# Side-chain edits in a minibinder against a Fowlpox virus phosphatase

The target was the probable dual specificity protein phosphatase H1 homolog from Fowlpox virus.

Target sequence: MDEKQLYKHIITKSTNTCVKFTPRDITKITDYVYLGNYRNVIELPNKTFFKYIVNVSMLKYKLKRTDITVLHFPLEDNDTVSISKHIDAVTYVLKKCESLKIPVLVHCMAGINRSSAMIMGYLMEIRDKNIPFVIYFLYIYHELKYIRGAFIENKSFLNQIIDKYI

Starting binder sequence: MSESEIAENFLRRNRRQFSDPEFMRRLARLFRGRDEEFIRDFFEILHDLFIDVQEFFLGDDPLFSREELRRFFRNVRDRLQALVRE

Predicted starting complex, target first:
């Protein structure tokens, strides 16, 4: 066993917790990056903070407005799909939005697995490397699960993020 | 390096890291705005993590007693809560 297998053991045991509730509201991740579900998108007010939406659900839709650009990266929520390329594509968009100070909402259908995995991948990319990986990963996972009730409950996605970043 | 050596190095490094004032200040910035219940629960996770690593990889030869780890993480939690209040 190497250090990577030790970290996977640790994170797998520490994140094996029950769903307390499902997310209803948009969660602020950074000043410009936000996490939500499909209902959050269709309920956006006529005047909204967001200029971009990143849709990682399988549902393709058109908004009845021209002030928001929707970028669609369809991703299935199952145990067999690889997510690394989606993380890379979404992270590129989120880094650009952050640097240009463009508000962006990242969502899937339920706001639990697909969009949450994209957010975790993004946060791993921009993290303070002076905080150990295990501490930072567990902090983010438990904070967002505390706020949202459910966060990256797809264990295949969780394992792929661990493998990608350490 | 053996599995037990890797686990021992992890446990010693991470335990020692909490004695570094600069590291504790970085943690305080990370936990800024979090309530005392969340911080308490997080350090319970870290305590359980150390117990699990010792039991799974070190078996009957733990580096630290359960009581020693409890006192240690209680102390770290209390210091972090004080820093967050500043």
């Amino acid at each position: 066993m190497d250090e990577k297998q030790l970290y996977k053991h640790i994170i797998t045991k520490s994140t094996n917790t029950c769903v307390k509730f499902t997310p209803r509201d948009i969660t602020k991740i950074t000043d410009y990056v936000y996490l939500g579900n499909y209902r959050n998108v269709i309920e956006l007010p006529n005047k909204t903070f967001f200029k971009y939406i990143v849709n990682v659900s399988m549902l393709k839709y058109k908004l009845k407005r021209t002030d928001i650009t929707v970028l669609h990266f369809p991703l299935e929520d199952n145990d067999t799909v690889s997510i690394s390329k989606h993380i890379d594509a979404v992270t590129y968009v989120l880094k650009k939005c952050e640097s240009l100070k463009i508000p962006v909402l990242v969502h899937c259908m339920a706001g639990i697995n697909r969009s949450s995995a994209m957010i975790m991948g993004y946060l791993m990319e921009i993290r303070d490397k002076n905080i150990p990986f295990v501490i930072y990963f567990l902090y983010i996972y438990h904070e967002l699960k505390y706020i949202r009730g459910a966060f990256i409950e797809n264990k295949s996605f969780l394992n792929q993020i661990i493998d990608k970043y350490i | 390096m053996s599995e037990s050596e890797i686990a021992e190095n992890f446990l010693r490094r991470n335990r020692r890291q909490f004695s570094d004032p600069e590291f504790m200040r970085r943690l305080a910035r990370l936990f800024r705005g979090r309530d005392e219940e969340f911080i308490r629960d997080f350090f319970e996770i870290l305590h359980d993590l150390f117990i699990d690593v010792q039991e799974f990889f070190l078996g009957d030869d733990p580096l630290f007693s359960r009581e020693e780890l409890r006192r240690f993480f209680r102390n770290v939690r209390d210091r972090l809560q004080a820093l967050v209040r500043e």

All structures and binding changes described here were predicted computationally, and none was observed in an experiment.

## Helices 1 and 3 at the target's N-terminal helix

Step 1 made V53M and F56V in binder helix 3, where V53 lay against target L6 and I10, and F56 against target H9. The model suggested that the pair hindered recognition of the target, so the starting design remained the reference, the best design so far. M53 kept the same partners, but V56 had no steady contact, and binder D52 lost its hydrogen bond to target H9. Valine may have been too short to replace the ring, although the methionine could also have been responsible.

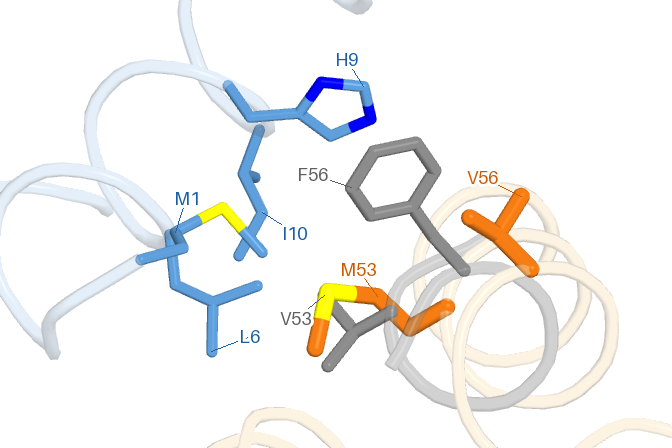
V53M and F56V beside target M1, L6, H9 and I10, with old side chains in gray, new ones in orange and target residues in blue. Here and below, any dashes link polar atoms that lie close in one sampled model; a bond that most other predictions lack is treated as absent in the text.

Step 2 combined E3F and F10L in helix 1. Binder E3 had hydrogen-bonded to the backbone of target M1, and F10 had covered target L6, Y7 and I10. Following these edits, the complex was predicted to be less stable, and both were dropped. F3 still touched target M1 but lacked the hydrogen bond, while L10 fell short of target I10. Either loss could explain the decline.

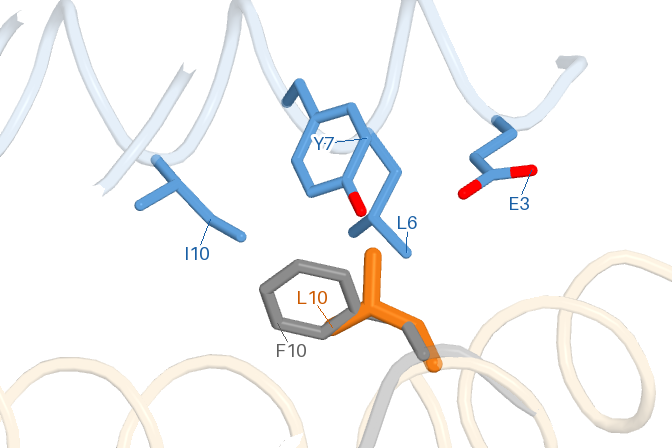
F10L beside target E3, L6, Y7 and I10.

Step 3 paired N14Q, at a helix 1 position without steady target contact, with F56H, opposite target H9. In a word, predicted binding was better, and this variant became the reference. Q14 grazed target P132 and I135, and H56 stayed against target H9. A more polar ring may have suited this spot, but its effect was not separated from that of Q14.

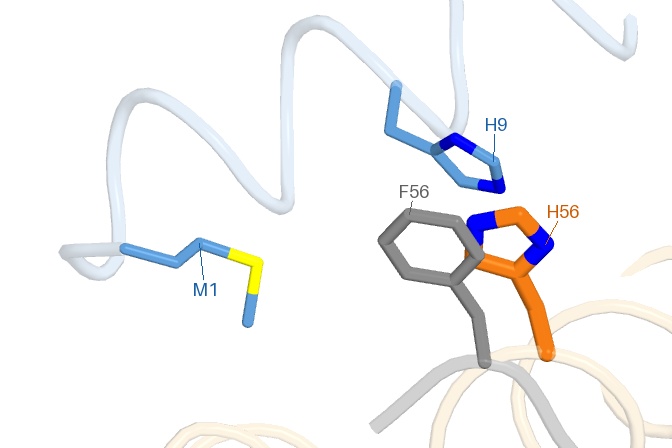
F56H beside target M1 and H9.

Step 4 introduced R15Y in helix 1, L49I in helix 3 and N75D in helix 4. Of the old residues, only L49 steadily touched the target, at I10. Benchmarked against the reference, the variant ranked higher for predicted binding and replaced it. I49 kept the same partner, Y15 and D75 stayed off the interface, and binder I6 gained contact with target E3. These small shifts did not clearly explain the gain.

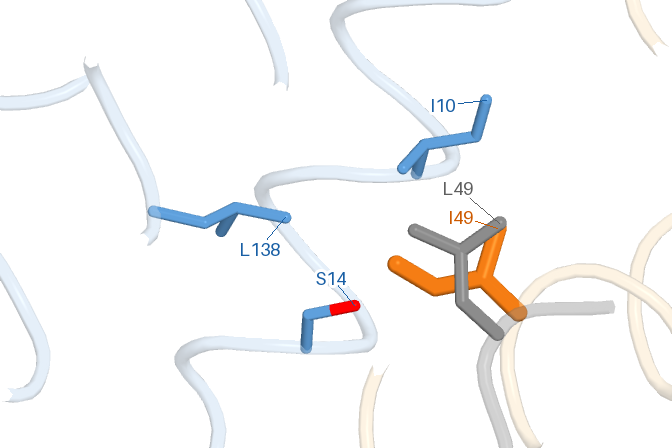
L49I beside target I10, S14 and L138.

## Helix 2, the following loop and their neighbours

Step 5 made I6V in helix 1 and R34P in the loop after helix 2. I6 had touched target M1, D2, E3 and L6, while R34 had formed a salt bridge with target E143 and a hydrogen bond to target Y139. With these edits, the modelled association seemed to improve slightly, and both were carried forward. V6 retained all its partners but target D2. P34 rested on target Y139 and E143, and binder D35 gained a hydrogen bond to target Y146. Proline may have stiffened the loop enough to offset the lost arginine interactions.

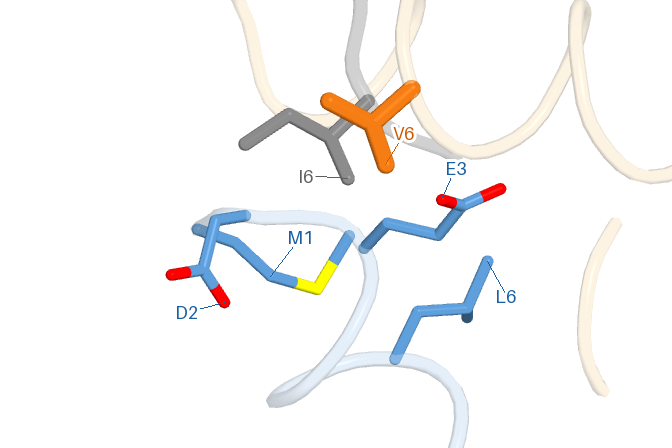
I6V beside target M1, D2, E3 and L6.

Step 6 tested F23Y in helix 2 and D52N in helix 3. F23 had rested on target P132, and D52 had made a hydrogen bond to target H9 and a salt bridge with target K13. The model suggested little effect on recognition, and the reference stood. Y23 preserved the ring contact, whereas N52 only brushed target K13. The salt bridge appeared dispensable, unless gains elsewhere masked its loss.

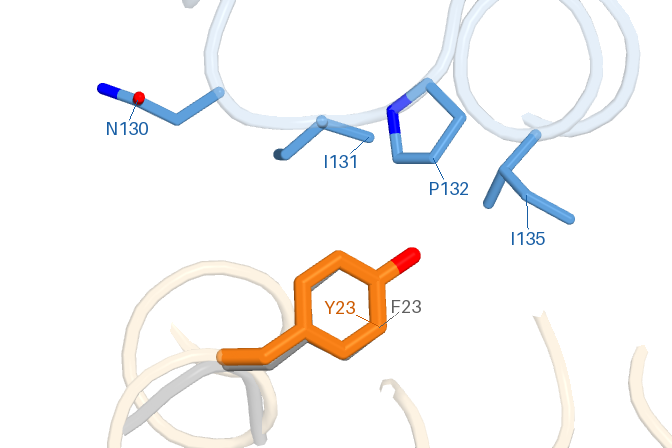
F23Y beside target N130, I131, P132 and I135.

Step 7 brought together Q14F and the helix 2 edit F31L. Q14 had lightly touched target P132 and I135, and F31 had leaned on target Y139. The resulting complex was predicted to be about equally stable, and neither edit was kept. F14 settled against target I135 and L31 still reached target Y139, but the backbone of binder L30 lost its hydrogen bond to that tyrosine. Added hydrophobic contact may have balanced the losses.

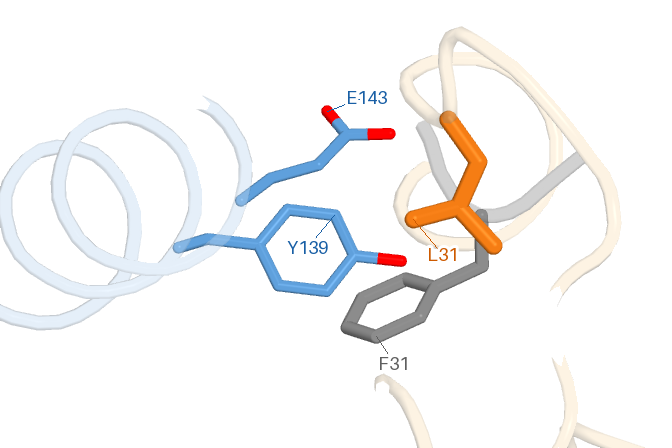
F31L beside target Y139 and E143.

Step 8 comprised S4A and R13Q in helix 1 and D35P in the loop. S4 had no steady contact, R13 had a salt bridge with target E3 and a hydrogen bond to target Y7, and D35 was hydrogen-bonded to target Y146. The predicted effect was best summed up as neutral, leaving the reference in place. Q13 scarcely reached target E3, and P35 touched target Y146 without a hydrogen bond. The lost polar interactions probably contributed little, as is common where water competes for them.

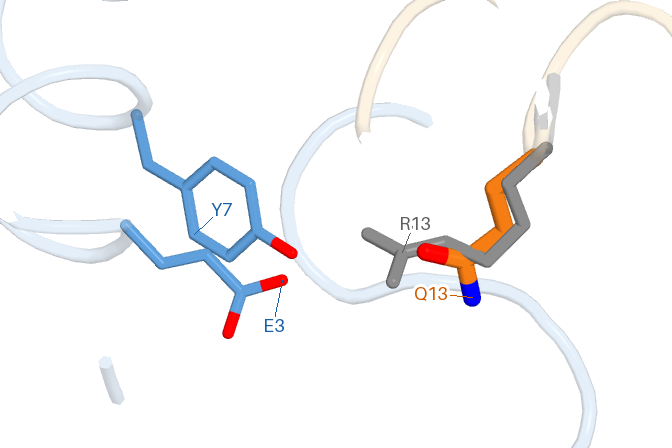
R13Q beside target E3 and Y7.

Step 9 made R26S in helix 2 and F38N in helix 3. R26 had formed a salt bridge with target D128 and touched N130, while F38 had sat among target Y139, H142, E143 and Y146. Against the reference, the variant ranked far lower for predicted binding and was discarded. S26 hydrogen-bonded to target D128 and N130, and N38 made only a hydrogen bond to target Y139. The likeliest cause was the loss of broad aromatic packing at position 38, although the edits were not tested separately.

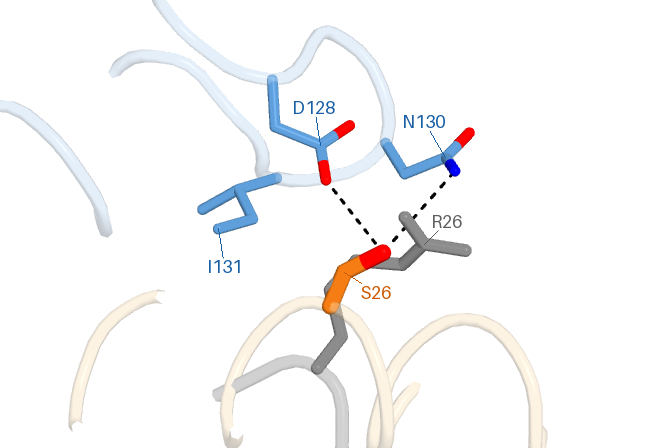
R26S beside target D128, N130 and I131.

## Helix 1 and contacts across the binding face

Step 10 combined V6A and F10L with I45N in helix 3. V6 had contacted target M1, E3 and L6, F10 target L6, Y7 and I10, and I45 target H142. The modelled association seemed to deteriorate sharply, and the edits were dropped. A6 touched only target D2 and E3, L10 again missed target I10, and N45 left target H142 to hydrogen-bond with target S14. Each edit removed hydrophobic surface, which probably loosened the packing in several places at once.

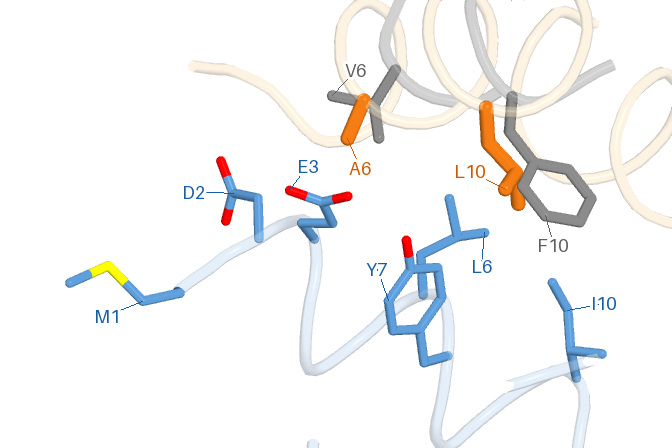
V6A and F10L beside target M1, D2, E3, L6, Y7 and I10.

Step 11 applied V6R and R26T, replacing the valine at the target's N-terminus and the arginine paired with target D128. The model indicated essentially unchanged recognition, so the reference was retained. R6 hydrogen-bonded to the backbone of target M1 and touched D2, while T26 lay against target I131. This tolerance for losing the D128 salt bridge pointed further toward F38N as the main liability in step 9.

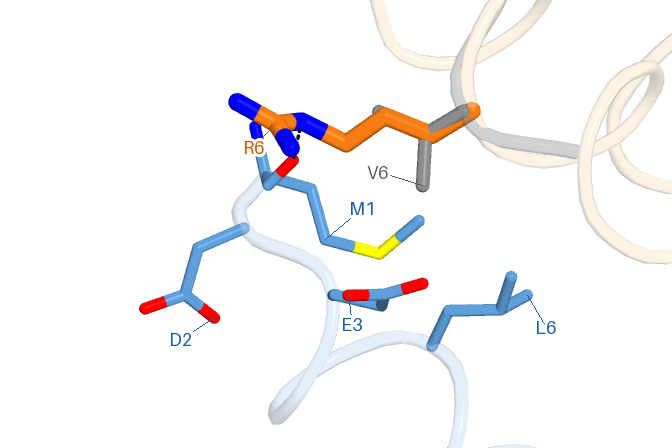
V6R beside target M1, D2, E3 and L6.

Step 12 introduced R13E and D35S, altering the partner of target E3 and Y7 and the loop partner of target Y146. Following these edits, the computed complex was about as stable as before, and the reference stayed. E13 had no steady contact, and S35 only skimmed target Y146. That even a charge reversal was tolerated suggested a minor role for binder R13.

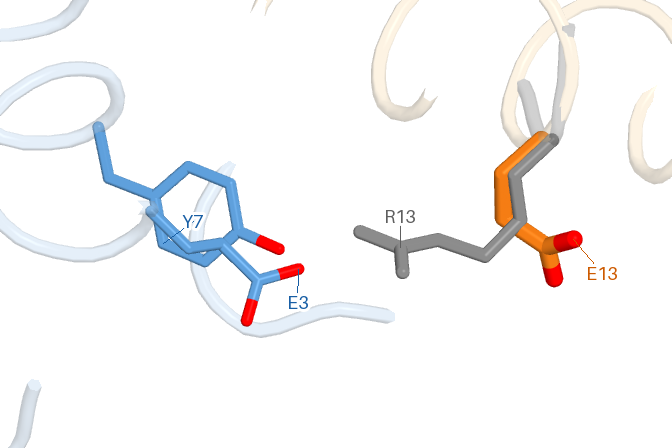
R13E beside target E3 and Y7.

Step 13 joined R13Q to D41E in helix 3 and D61R in the loop beyond it. R13 had engaged target E3 and Y7, D41 had grazed target Y146, and D61 had no steady partner. In a word, the prediction was neutral, and nothing was carried forward. Q13 again made only marginal contact with target E3, and R61 stayed clear of the target. The longer E41 reached target Y146 more fully, apparently to little benefit.

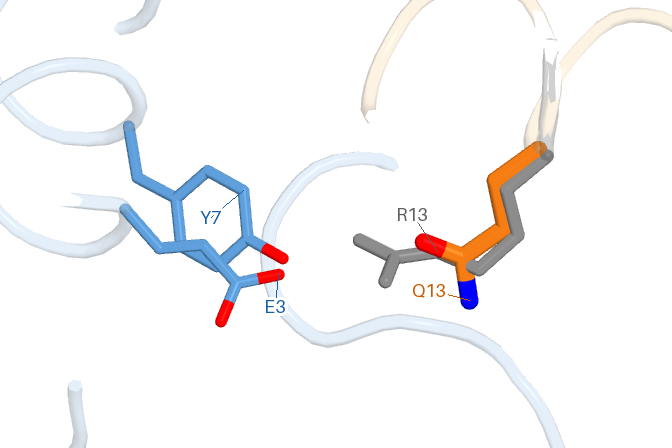
R13Q beside target E3 and Y7.

Step 14 made R13N, L30W and F38M. Besides the partner of target E3 and Y7, this replaced L30 in helix 2, which lay against target I131, Y136 and Y139, and F38, which spanned target Y139, H142, E143 and Y146. The variant ranked far below the reference for predicted binding and was set aside. N13 had no steady contact, W30 added target I140 but lost the backbone hydrogen bond to Y139, and M38 no longer reached target Y139 or H142. Removal of the F38 ring was again a plausible cause, though the bulk of tryptophan may have contributed.

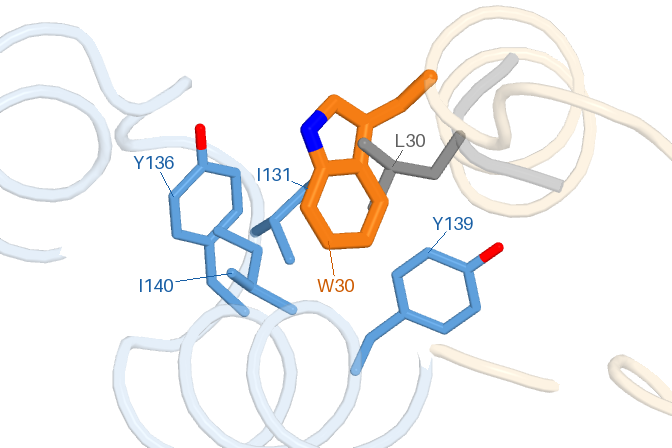
L30W beside target I131, Y136, Y139 and I140.

Step 15 paired V6F with F23V. V6 had touched target M1, E3 and L6, and F23 target P132. With this pair, the modelled association seemed to weaken greatly, and the reference was kept. F6 contacted only target D2 and E3, V23 had no steady partner, and binder L30 and F31 lost interactions with target Y139. Valine was probably too short to replace the ring against the proline, and phenylalanine may have been poorly suited to its acidic neighbours.

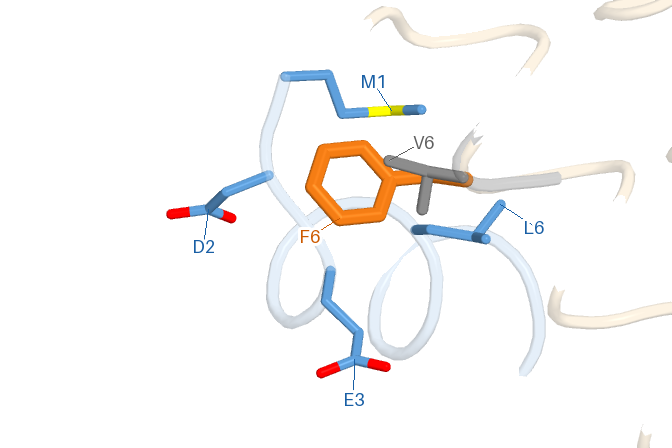
V6F beside target M1, D2, E3 and L6.

Step 16 combined F10Y, P34I and the helix 4 edit Q81I. F10 had covered target L6, Y7 and I10, P34 had touched target Y139 and E143, and Q81 had no steady contact. Following these edits, the complex was predicted to be more stable, and the variant became the reference. Y10 kept the partners of F10, I34 touched only target E143, I81 stayed off the interface, and binder H56 lost contact with target H9. Tyrosine preserved the reach that leucine had lacked, but the contacts did not explain the improvement.

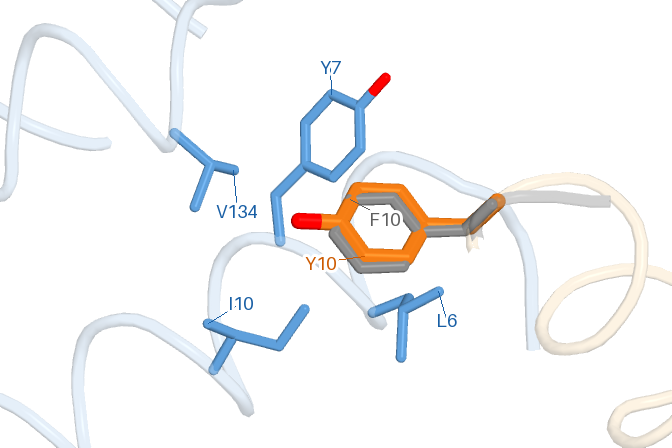
F10Y beside target L6, Y7, I10 and V134.

## The interface as a whole

The step 16 variant was the best overall, carrying I6V, F10Y, N14Q, R15Y, R34I, L49I, F56H, N75D and Q81I relative to the start. It ranked far above the starting design for predicted binding, and its interface was modelled with confidence.

Final binder sequence: MSESEVAENYLRRQYRQFSDPEFMRRLARLFRGIDEEFIRDFFEILHDIFIDVQEHFLGDDPLFSREELRRFFRDVRDRLIALVRE

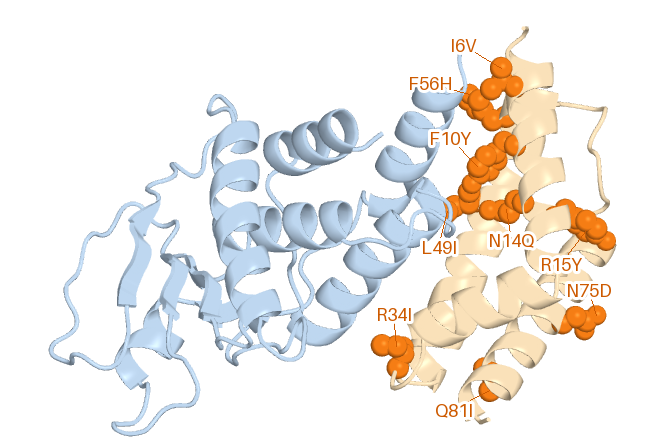
The final complex, with the target in pale blue, the binder in pale orange and side chains that differ from the start as orange spheres.

Because every step changed several residues, preferences at single positions remained inferences. Along the target's N-terminal helix, the predictions favored an aromatic ring at binder position 10, spanning target L6, Y7 and I10, supported by hydrophobic binder residues I49, V53 and F57. Valine or arginine was accommodated at binder position 6, whereas alanine and phenylalanine appeared only in much poorer variants.

Across target residues 131 to 146, the predictions favored phenylalanine at binder position 38, against target Y139 and H142, and phenylalanine or tyrosine at position 23, against target P132. Binder L30, F31, F42 and I45 completed this hydrophobic face. Salt bridges from binder positions 13, 26, 34 and 52 could each be lost without a net predicted penalty in at least one combination.

Overall, the predictions favored preserving hydrophobic coverage of both patches. They argued against replacing the rings at binder positions 10, 23 and 38 or trading packing for hydrogen bonds at 38 and 45, and, less certainly, against enlarging position 30 to tryptophan.